# Editing a nanobody against a MerR family transcriptional regulator

The target was a MerR family transcriptional regulator from Capnocytophaga: MEERISKEEIIRLYNIEVSFFNDLVSSGLIQTEVINNTTYLHYDQLSAFERFTNWHYDLEVNMAGLEIIHHLLEQIEALKR

The starting nanobody, numbered sequentially along its chain, was: EVQLVESGGGLVQAGGSLRLSCAASGFTFSLNLMDWYRQAPGKQRVVVASILETGIALYSNSVKGRFTISRDNAKNTVYLQMNSLKPEDTAVYYCAAYDIGASSADFDYWGQGTQVTVSS

Structure prediction before any mutation:
Amino acid sequence: MEERISKEEIIRLYNIEVSFFNDLVSSGLIQTEVINNTTYLHYDQLSAFERFTNWHYDLEVNMAGLEIIHHLLEQIEALKR
Amino acid sequence: EVQLVESGGGLVQAGGSLRLSCAASGFTFSLNLMDWYRQAPGKQRVVVASILETGIALYSNSVKGRFTISRDNAKNTVYLQMNSLKPEDTAVYYCAAYDIGASSADFDYWGQGTQVTVSS
């Protein structure tokens, strides 16, 4: 059984801007599913979503910064292989 | 299993300094991201500083210039040097560590927290 949470619930629970959620999806930083015209975030994406959200709202990192940090973290992990 | 243990909290007068430590164990590899969060009484937990494995650091505006995050990858330990402490810095401070990979799932680990109390 796969667990997921709707975009509407995420926006409500985390009190974030819809545009920020949309930016995370369009930038590829989080991945979503569309089922019956409803957008869902799978629970295995929640840790990443929360981290991006905390960086954005608490550390004031804009979308460009989030994309750069994410790319660099992935490059570091690839080099460790 | 991964365990994070914070230490270094305590009671300090305003204007004073404390240094927090977060020792990580149970890892076979350096974590690529480590954070300090704090939770003040009656408030939500917020991130105040982040440090990447490379040593690149980010700070919230409320602590920038006063707090310094650093890490010792050989010891799997992250530090938070807190200077010019204010009563509003009073909180339980938690370290968090993340195992961020190319896979679809990230993992996060949390310590139990250490209390910092700044008296006026």
């Amino acid at each position: 059984m796969e667990e997921r949470i709707s975009k509407e619930e995420i926006i409500r629970l985390y009190n974030i801007e819809v545009s920020f959620f949309n930016d995370l999806v369009s930038s590829g930083l989080i991945q979503t599913e569309v089922i019956n015209n409803t957008t869902y975030l799978h629970y295995d994406q929640l840790s990443a979503f929360e981290r991006f959200t905390n960086w954005h709202y608490d550390l004031e990192v804009n979308m460009a910064g989030l994309e750069i940090i994410h790319h660099l973290l992935e490059q570091i992990e690839a080099l460790k292989r | 299993e991964v365990q994070l243990v914070e230490s270094g909290g305590g009671l300090v007068q305003a204007g004073g300094s404390l240094r927090l430590s977060c020792a990580a164990s149970g890892f076979t590899f350096s974590l690529n991201l480590m954070d300090w969060y704090r939770q003040a009484p009656g408030k939500q937990r917020v991130v105040v500083a982040s440090i990447l494995e490379t040593g690149i650091a980010l700070y919230s505006n409320s602590v920038k210039g006063r707090f310094t995050i650093s890490r010792d990858n050989a010891k799997n330990t992250v530090y938070l040097q807190m200077n010019s402490l204010k009563p509003e810095d009073t909180a339980v401070y938690y370290c968090a560590a993340y195992d961020i990979g190319a896979s679809s799932a990230d993992f996060d680990y949390w310590g139990q927290g250490t209390q910092v109390t700044v008296s006026s």

All structures and binding outcomes described here were computed, and none was measured.

Step 1. Glu53 to Trp and Tyr59 to Met, both in the nanobody's CDR2, were together predicted to impair binding. One replaced an acid with a bulky ring, and the other replaced a ring with a flexible chain. Neither the variant nor the starting design could be placed reliably on the target, so contacts offered no explanation. The starting design remained the reference, the best design so far.

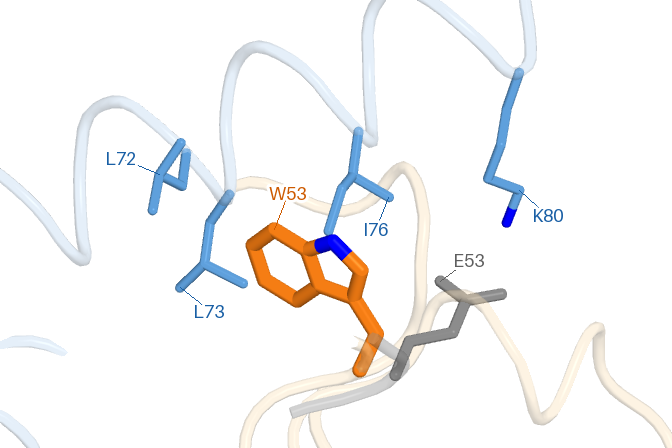
Glu53 to Trp near target Leu72, Leu73, Ile76 and Lys80, with the old side chain gray, the new one orange and target residues blue. In every panel, a dashed line is a polar contact in that particular model; the text goes by what most predictions agree on, which may be fewer bonds.

Step 2. In CDR3, Ala102 to Ser with Asp106 to Ile was also predicted to impair binding. The pair added a hydroxyl at one site and exchanged a negative charge for a branched hydrocarbon at the other. With the binding geometry still uncertain, neither edit could be singled out, and both were dropped.

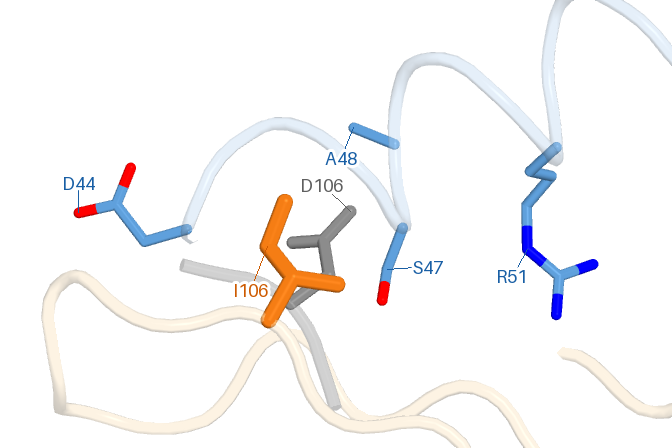
Asp106 to Ile beside target Asp44, Ser47, Ala48 and Arg51.

Step 3. Asp106 to Glu left predicted binding about the same. The edit preserved the charge and lengthened the side chain by one methylene group, but the nanobody still had no dependable placement. Asp106 stayed.

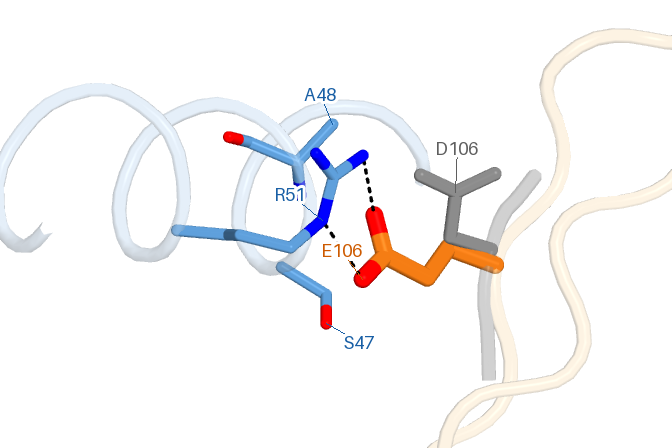
Asp106 to Glu with target Ser47, Ala48 and Arg51.

Step 4. Asn32 to Pro, in CDR1, was predicted to improve binding. The nanobody now took up a well-defined position, with Pro32 resting against Glu77 on a target helix. Proline restricts the backbone and presents a small nonpolar ring, so it may have held the loop in a shape suited to that helix. This variant became the reference.

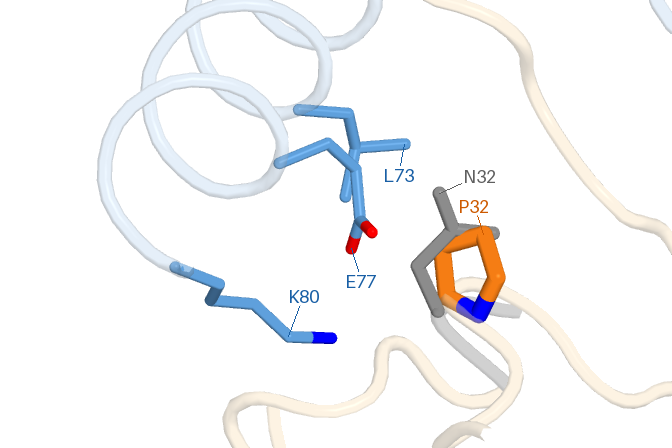
Asn32 to Pro near target Leu73, Glu77 and Lys80.

Step 5. Glu53 to Gln was predicted to impair binding and was discarded. In the reference, Glu53 formed a salt bridge with target Lys80 while lying near the like charge of target Glu77. The neutral amide removed both attraction and repulsion, and the placement became uncertain, suggesting that the salt bridge was worth more than the repulsion cost.

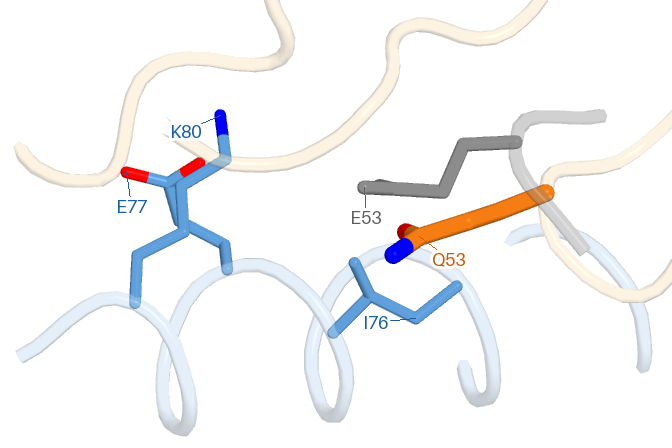
Glu53 to Gln alongside target Ile76, Glu77 and Lys80.

Step 6. Glu53 to Ser was predicted to impair binding severely. Serine has neither the charge nor the reach that glutamate used to pair with target Lys80, and no reliable complex emerged. Losing length as well as charge might explain why it fared worse than glutamine. Glu53 was retained.

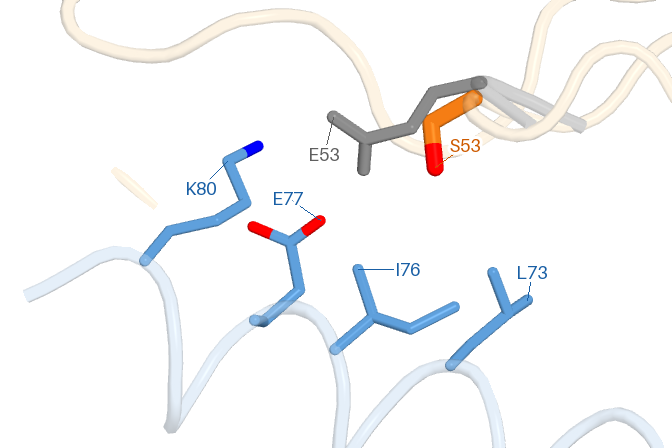
Glu53 to Ser, overlaid on the reference pose, with target Leu73, Ile76, Glu77 and Lys80.

Step 7. Leu52 to Asp in CDR2 and Asp108 to Tyr in CDR3 were predicted to impair binding greatly. Leu52 had lain against target Ile69 and Leu73, whereas Asp108 only grazed target Ser47. Putting a carboxylate on a hydrophobic patch was a plausible cause, since burying a charge strips it of water. However, the edits were not separated, and the variant had no trustworthy placement. Neither was kept.

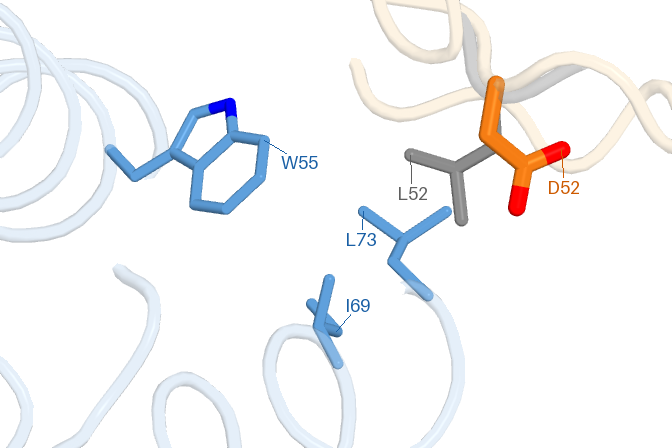
Leu52 to Asp, overlaid on the reference pose, with target Trp55, Ile69 and Leu73.

Step 8. Leu58 to Ile, in CDR2, made no clear difference to predicted binding. Both isomers packed against target Leu59, so this nonpolar contact appeared to tolerate a shift in the side chain's branch point. The reference kept Leu58.

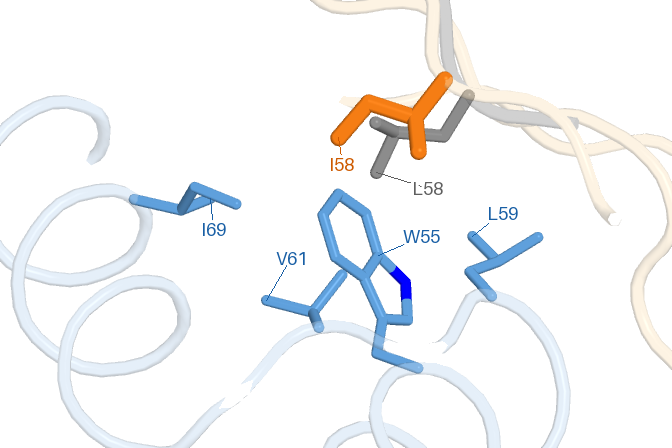
Leu58 to Ile among target Trp55, Leu59, Val61 and Ile69.

Step 9. Glu53 to Asp, combined with Ile100 to Leu in CDR3, was predicted to impair binding. Glu53 had paired with target Lys80 and Ile100 had leaned on target Arg51, but the variant could not be positioned with confidence. The shorter acid may have reached the lysine less easily, although the leucine could also have been responsible. Both edits were set aside.

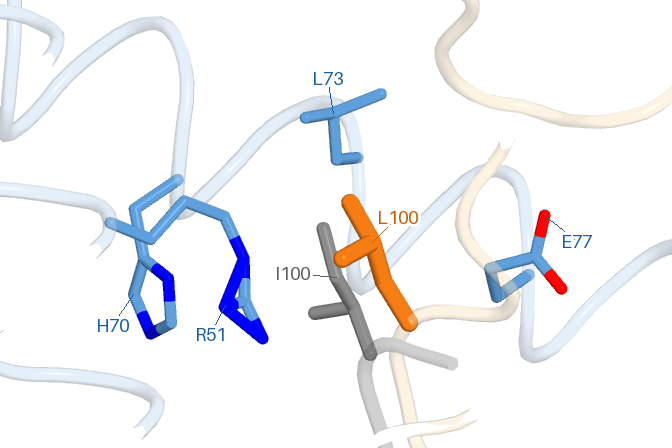
Ile100 to Leu near target Arg51, His70, Leu73 and Glu77.

Step 10. Pro32 to Ser with Asp106 to Ser was predicted to impair binding sharply, and the reference stood. These edits removed the proline that met target Glu77 and the acid that both packed and formed a salt bridge with target Arg51. The binding geometry became uncertain. A looser CDR1, a missing charge pair or both could have accounted for the loss.

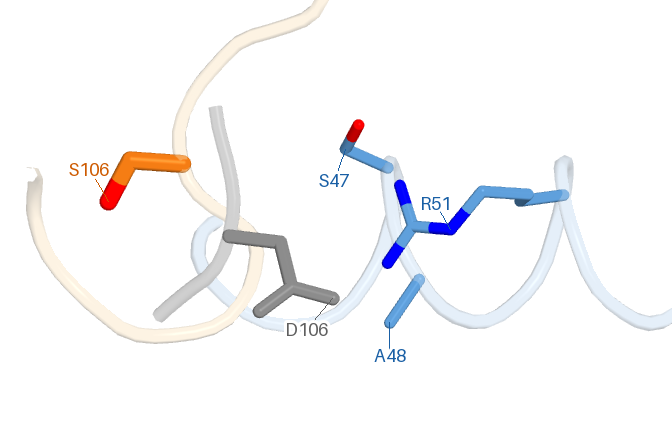
Asp106 to Ser beside target Ser47, Ala48 and Arg51.

Step 11. With Ile100 to Trp, predicted binding was essentially unchanged. Isoleucine had packed against target Arg51, and the larger indole extended that contact to His70, Leu73 and Glu77. Binder Tyr98 and Asp108 also gained hydrogen bonds to target Arg51 and Ser47, respectively. The contacts did not explain why this broader interface brought no benefit, and the edit was not adopted.

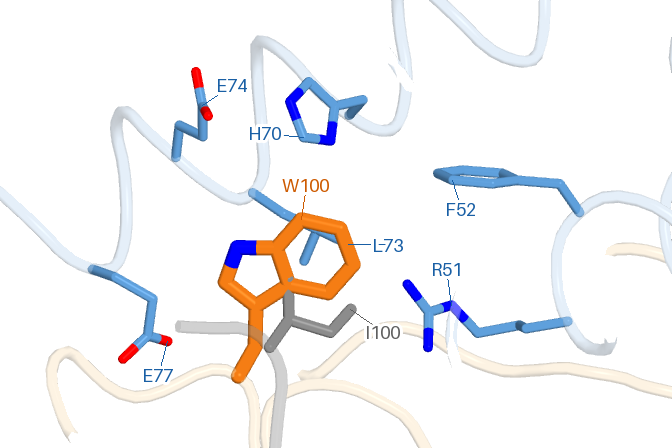
Ile100 to Trp with target Arg51, Phe52, His70, Leu73, Glu74 and Glu77.

Step 12. Leu33 to Glu, in CDR1, was predicted to impair binding by a wide margin. Leu33 had sat against target Arg51 and Trp55, and with glutamate the nanobody lost its defined position. An acid near arginine can look attractive, but this site probably needed nonpolar surface against the tryptophan ring and the arginine's hydrocarbon stem. Leu33 stayed.

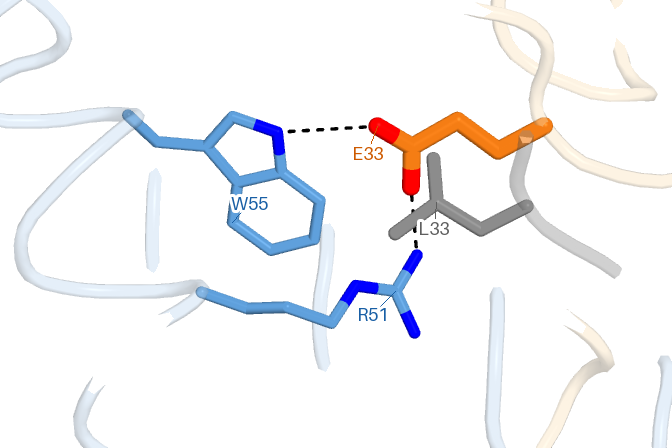
Leu33 to Glu next to target Arg51 and Trp55.

Step 13. Phe107 to Arg, in CDR3, had little effect on predicted binding. Phenylalanine had only brushed target Ser47, and arginine found no lasting partner. The position seemed peripheral enough to absorb a large change in chemistry. The reference was unchanged.

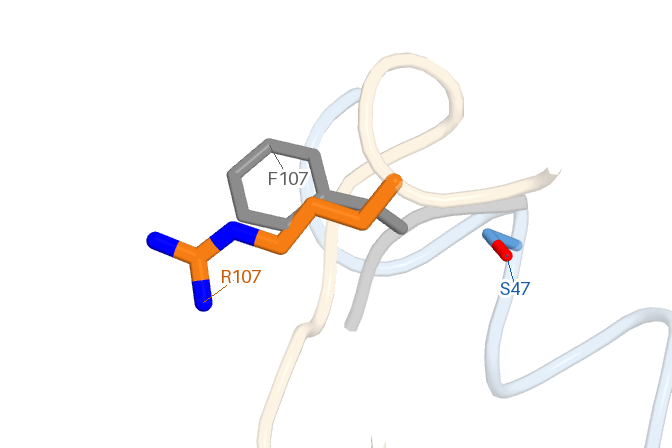
Phe107 to Arg near target Ser47.

Step 14. Leu31 to Phe in CDR1 and Ser104 to Arg in CDR3 were jointly predicted to improve binding. Neither original residue had touched the target consistently. Phe31 now made glancing contact with target Lys80, while Arg104 formed a hydrogen bond to target His70 and a salt bridge with Glu74. The long, positive side chain offered the more obvious explanation, but its share was not isolated. Both edits entered the reference.

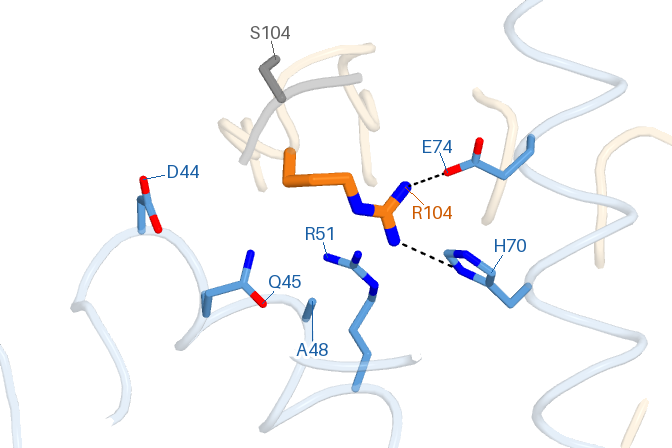
Ser104 to Arg with target Asp44, Gln45, Ala48, Arg51, His70 and Glu74.

Step 15. Ser30 to Lys in CDR1, paired with Tyr98 to Gln in CDR3, was predicted to impair binding. Position 30 kept its backbone hydrogen bond to target Lys80, while position 98 traded packing against target Arg51 for a hydrogen bond. Elsewhere, binder Glu53 and Ile100 stopped packing against target Lys80 and Leu73, respectively, and Arg104 lost its bond to target His70. These losses may have outweighed the new polar contact. Neither edit was carried forward.

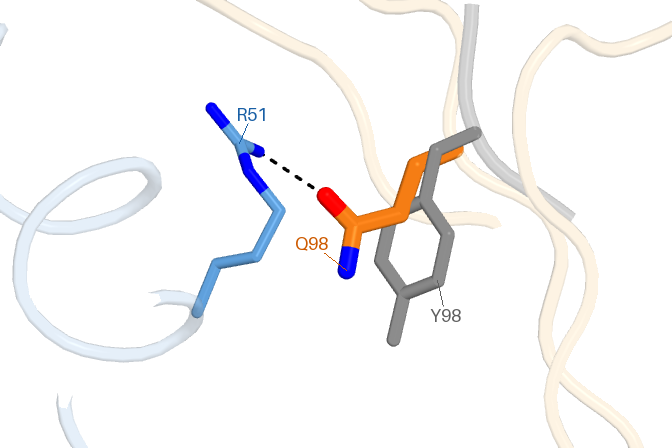
Tyr98 to Gln beside target Arg51.

Step 16. Gly101 to Pro, in CDR3, was predicted to improve binding and gave a new reference. Both residues merely skimmed target Glu77, but other contacts shifted. Binder Leu52 gained packing against target Ile76, as did Ala105 against target Asp44. Meanwhile, Glu53 lost its packing against target Lys80, and Arg104 let go of target His70 and Glu74. Replacing flexible glycine with proline probably acted through the shape and stiffness of the loop.

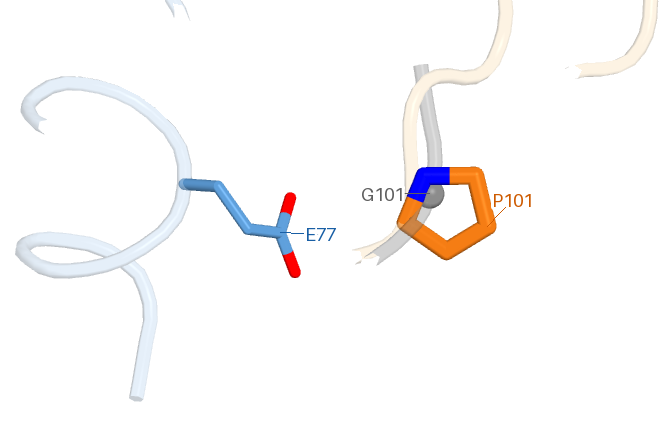
Gly101 to Pro near target Glu77.

Step 17. Leu58 to Ile together with Ala102 to Pro was predicted to impair binding. Position 58 stayed on target Leu59 but exchanged Ile69 for Trp55, and position 102 went from grazing target Arg81 to packing against Ala78. Binder Pro32 and Leu33 gained contact with target Glu77 and Arg51, respectively. However, Leu52 lost target Leu72 and Ile76, Ile100 lost target Leu73, and Glu53 came close to the like charge of target Glu77. Poorer seating on that helix may have explained the result, and the pair was dropped.

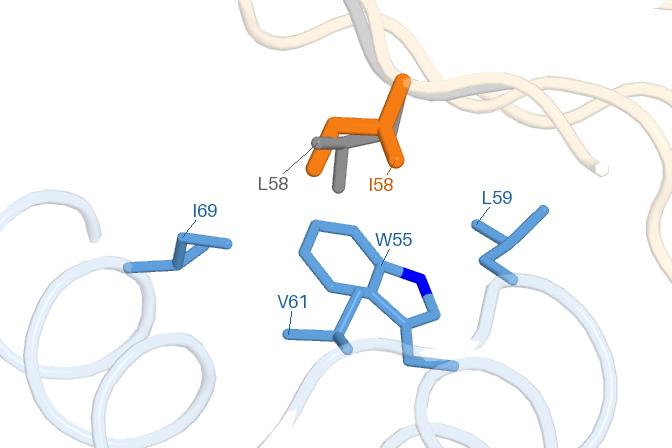
Leu58 to Ile with target Trp55, Leu59, Val61 and Ile69.

Step 18. Leu58 to Ile, this time with Ile100 to His, was predicted to improve binding. Ile58 preserved leucine's contacts with target Leu59 and Ile69. His100 gave up packing against target Arg51 and Leu73 and only brushed Glu77, while binder Ala105 left target Asp44. In return, Pro32 settled against target Ile76, Glu77 and Lys80, so the gain may have come from a closer fit of CDR1. Ile58 alone had been neutral in an earlier reference, but His100 was never tried alone, so the credit belonged to the pair. Both were kept.

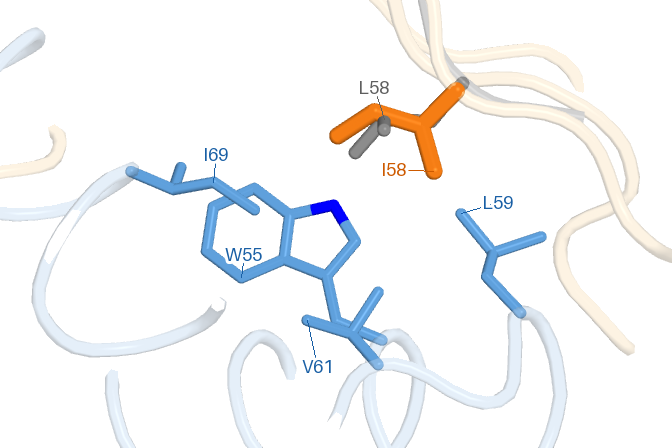
Leu58 to Ile near target Trp55, Leu59, Val61 and Ile69.

Step 19. Leu52 to Phe was predicted to impair binding severely and was rejected. Leucine had fitted against target Leu72, Leu73 and Ile76, whereas phenylalanine met Trp55, Ile69 and Leu73. Binder Ile58 picked up target Val61, but Pro32 lost its packing against target Ile76, Glu77 and Lys80. The ring was suitably hydrophobic, yet its bulk apparently shifted CDR1 away from the helix.

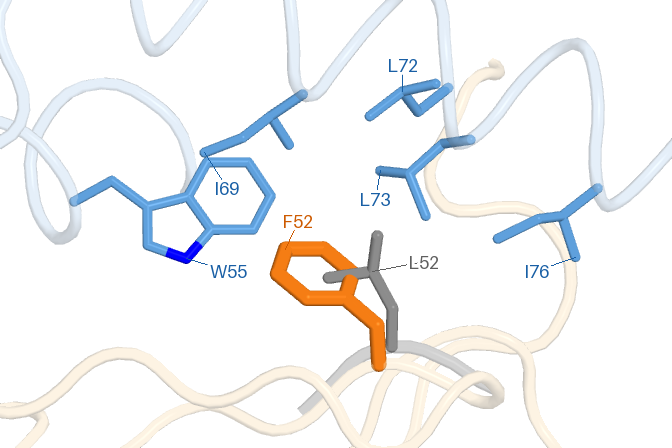
Leu52 to Phe among target Trp55, Ile69, Leu72, Leu73 and Ile76.

The best design overall was the reference from step 18: EVQLVESGGGLVQAGGSLRLSCAASGFTFSFPLMDWYRQAPGKQRVVVASILETGIAIYSNSVKGRFTISRDNAKNTVYLQMNSLKPEDTAVYYCAAYDHPASRADFDYWGQGTQVTVSS

It carried Leu31 to Phe, Asn32 to Pro, Leu58 to Ile, Ile100 to His, Gly101 to Pro and Ser104 to Arg. Together, these edits were predicted to improve binding greatly over the start, and the interface was modelled with confidence.

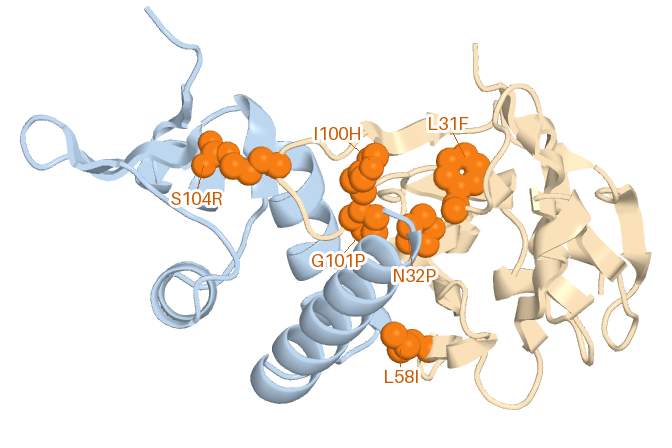
The final complex, with the target pale blue, the nanobody pale orange and side chains that differ from the start as orange spheres.

The predictions favored a binder that covered the target's helices with modestly sized nonpolar side chains. Pro32 lay against target Ile76, Glu77 and Lys80, and Leu33 against target Arg51, Trp55 and Leu73. Leu52 covered target Leu72, Leu73 and Ile76, while Ile58 met target Leu59 and Ile69. The unedited framework also took part, with Tyr37, Val46, Val47 and Asn61 along the target stretch from Asn54 to Glu60.

Around this core, the favored design paired opposite charges: Glu53 with target Lys80, Asp106 with target Arg51, and Arg104, having changed partners, with target Asp44. It also kept the Tyr98 ring against target Arg51. Proline was favored at binder positions 32 and 101, although the variant with proline at 102 fared worse.

The predictions argued against an acid at binder position 33, an aromatic ring at 52 and neutral replacements for Glu53. Less directly, paired edits cautioned against an acid at 52 and against removing the acid at 106. Extra bulk at position 100 and a positive charge at 107 brought no predicted advantage.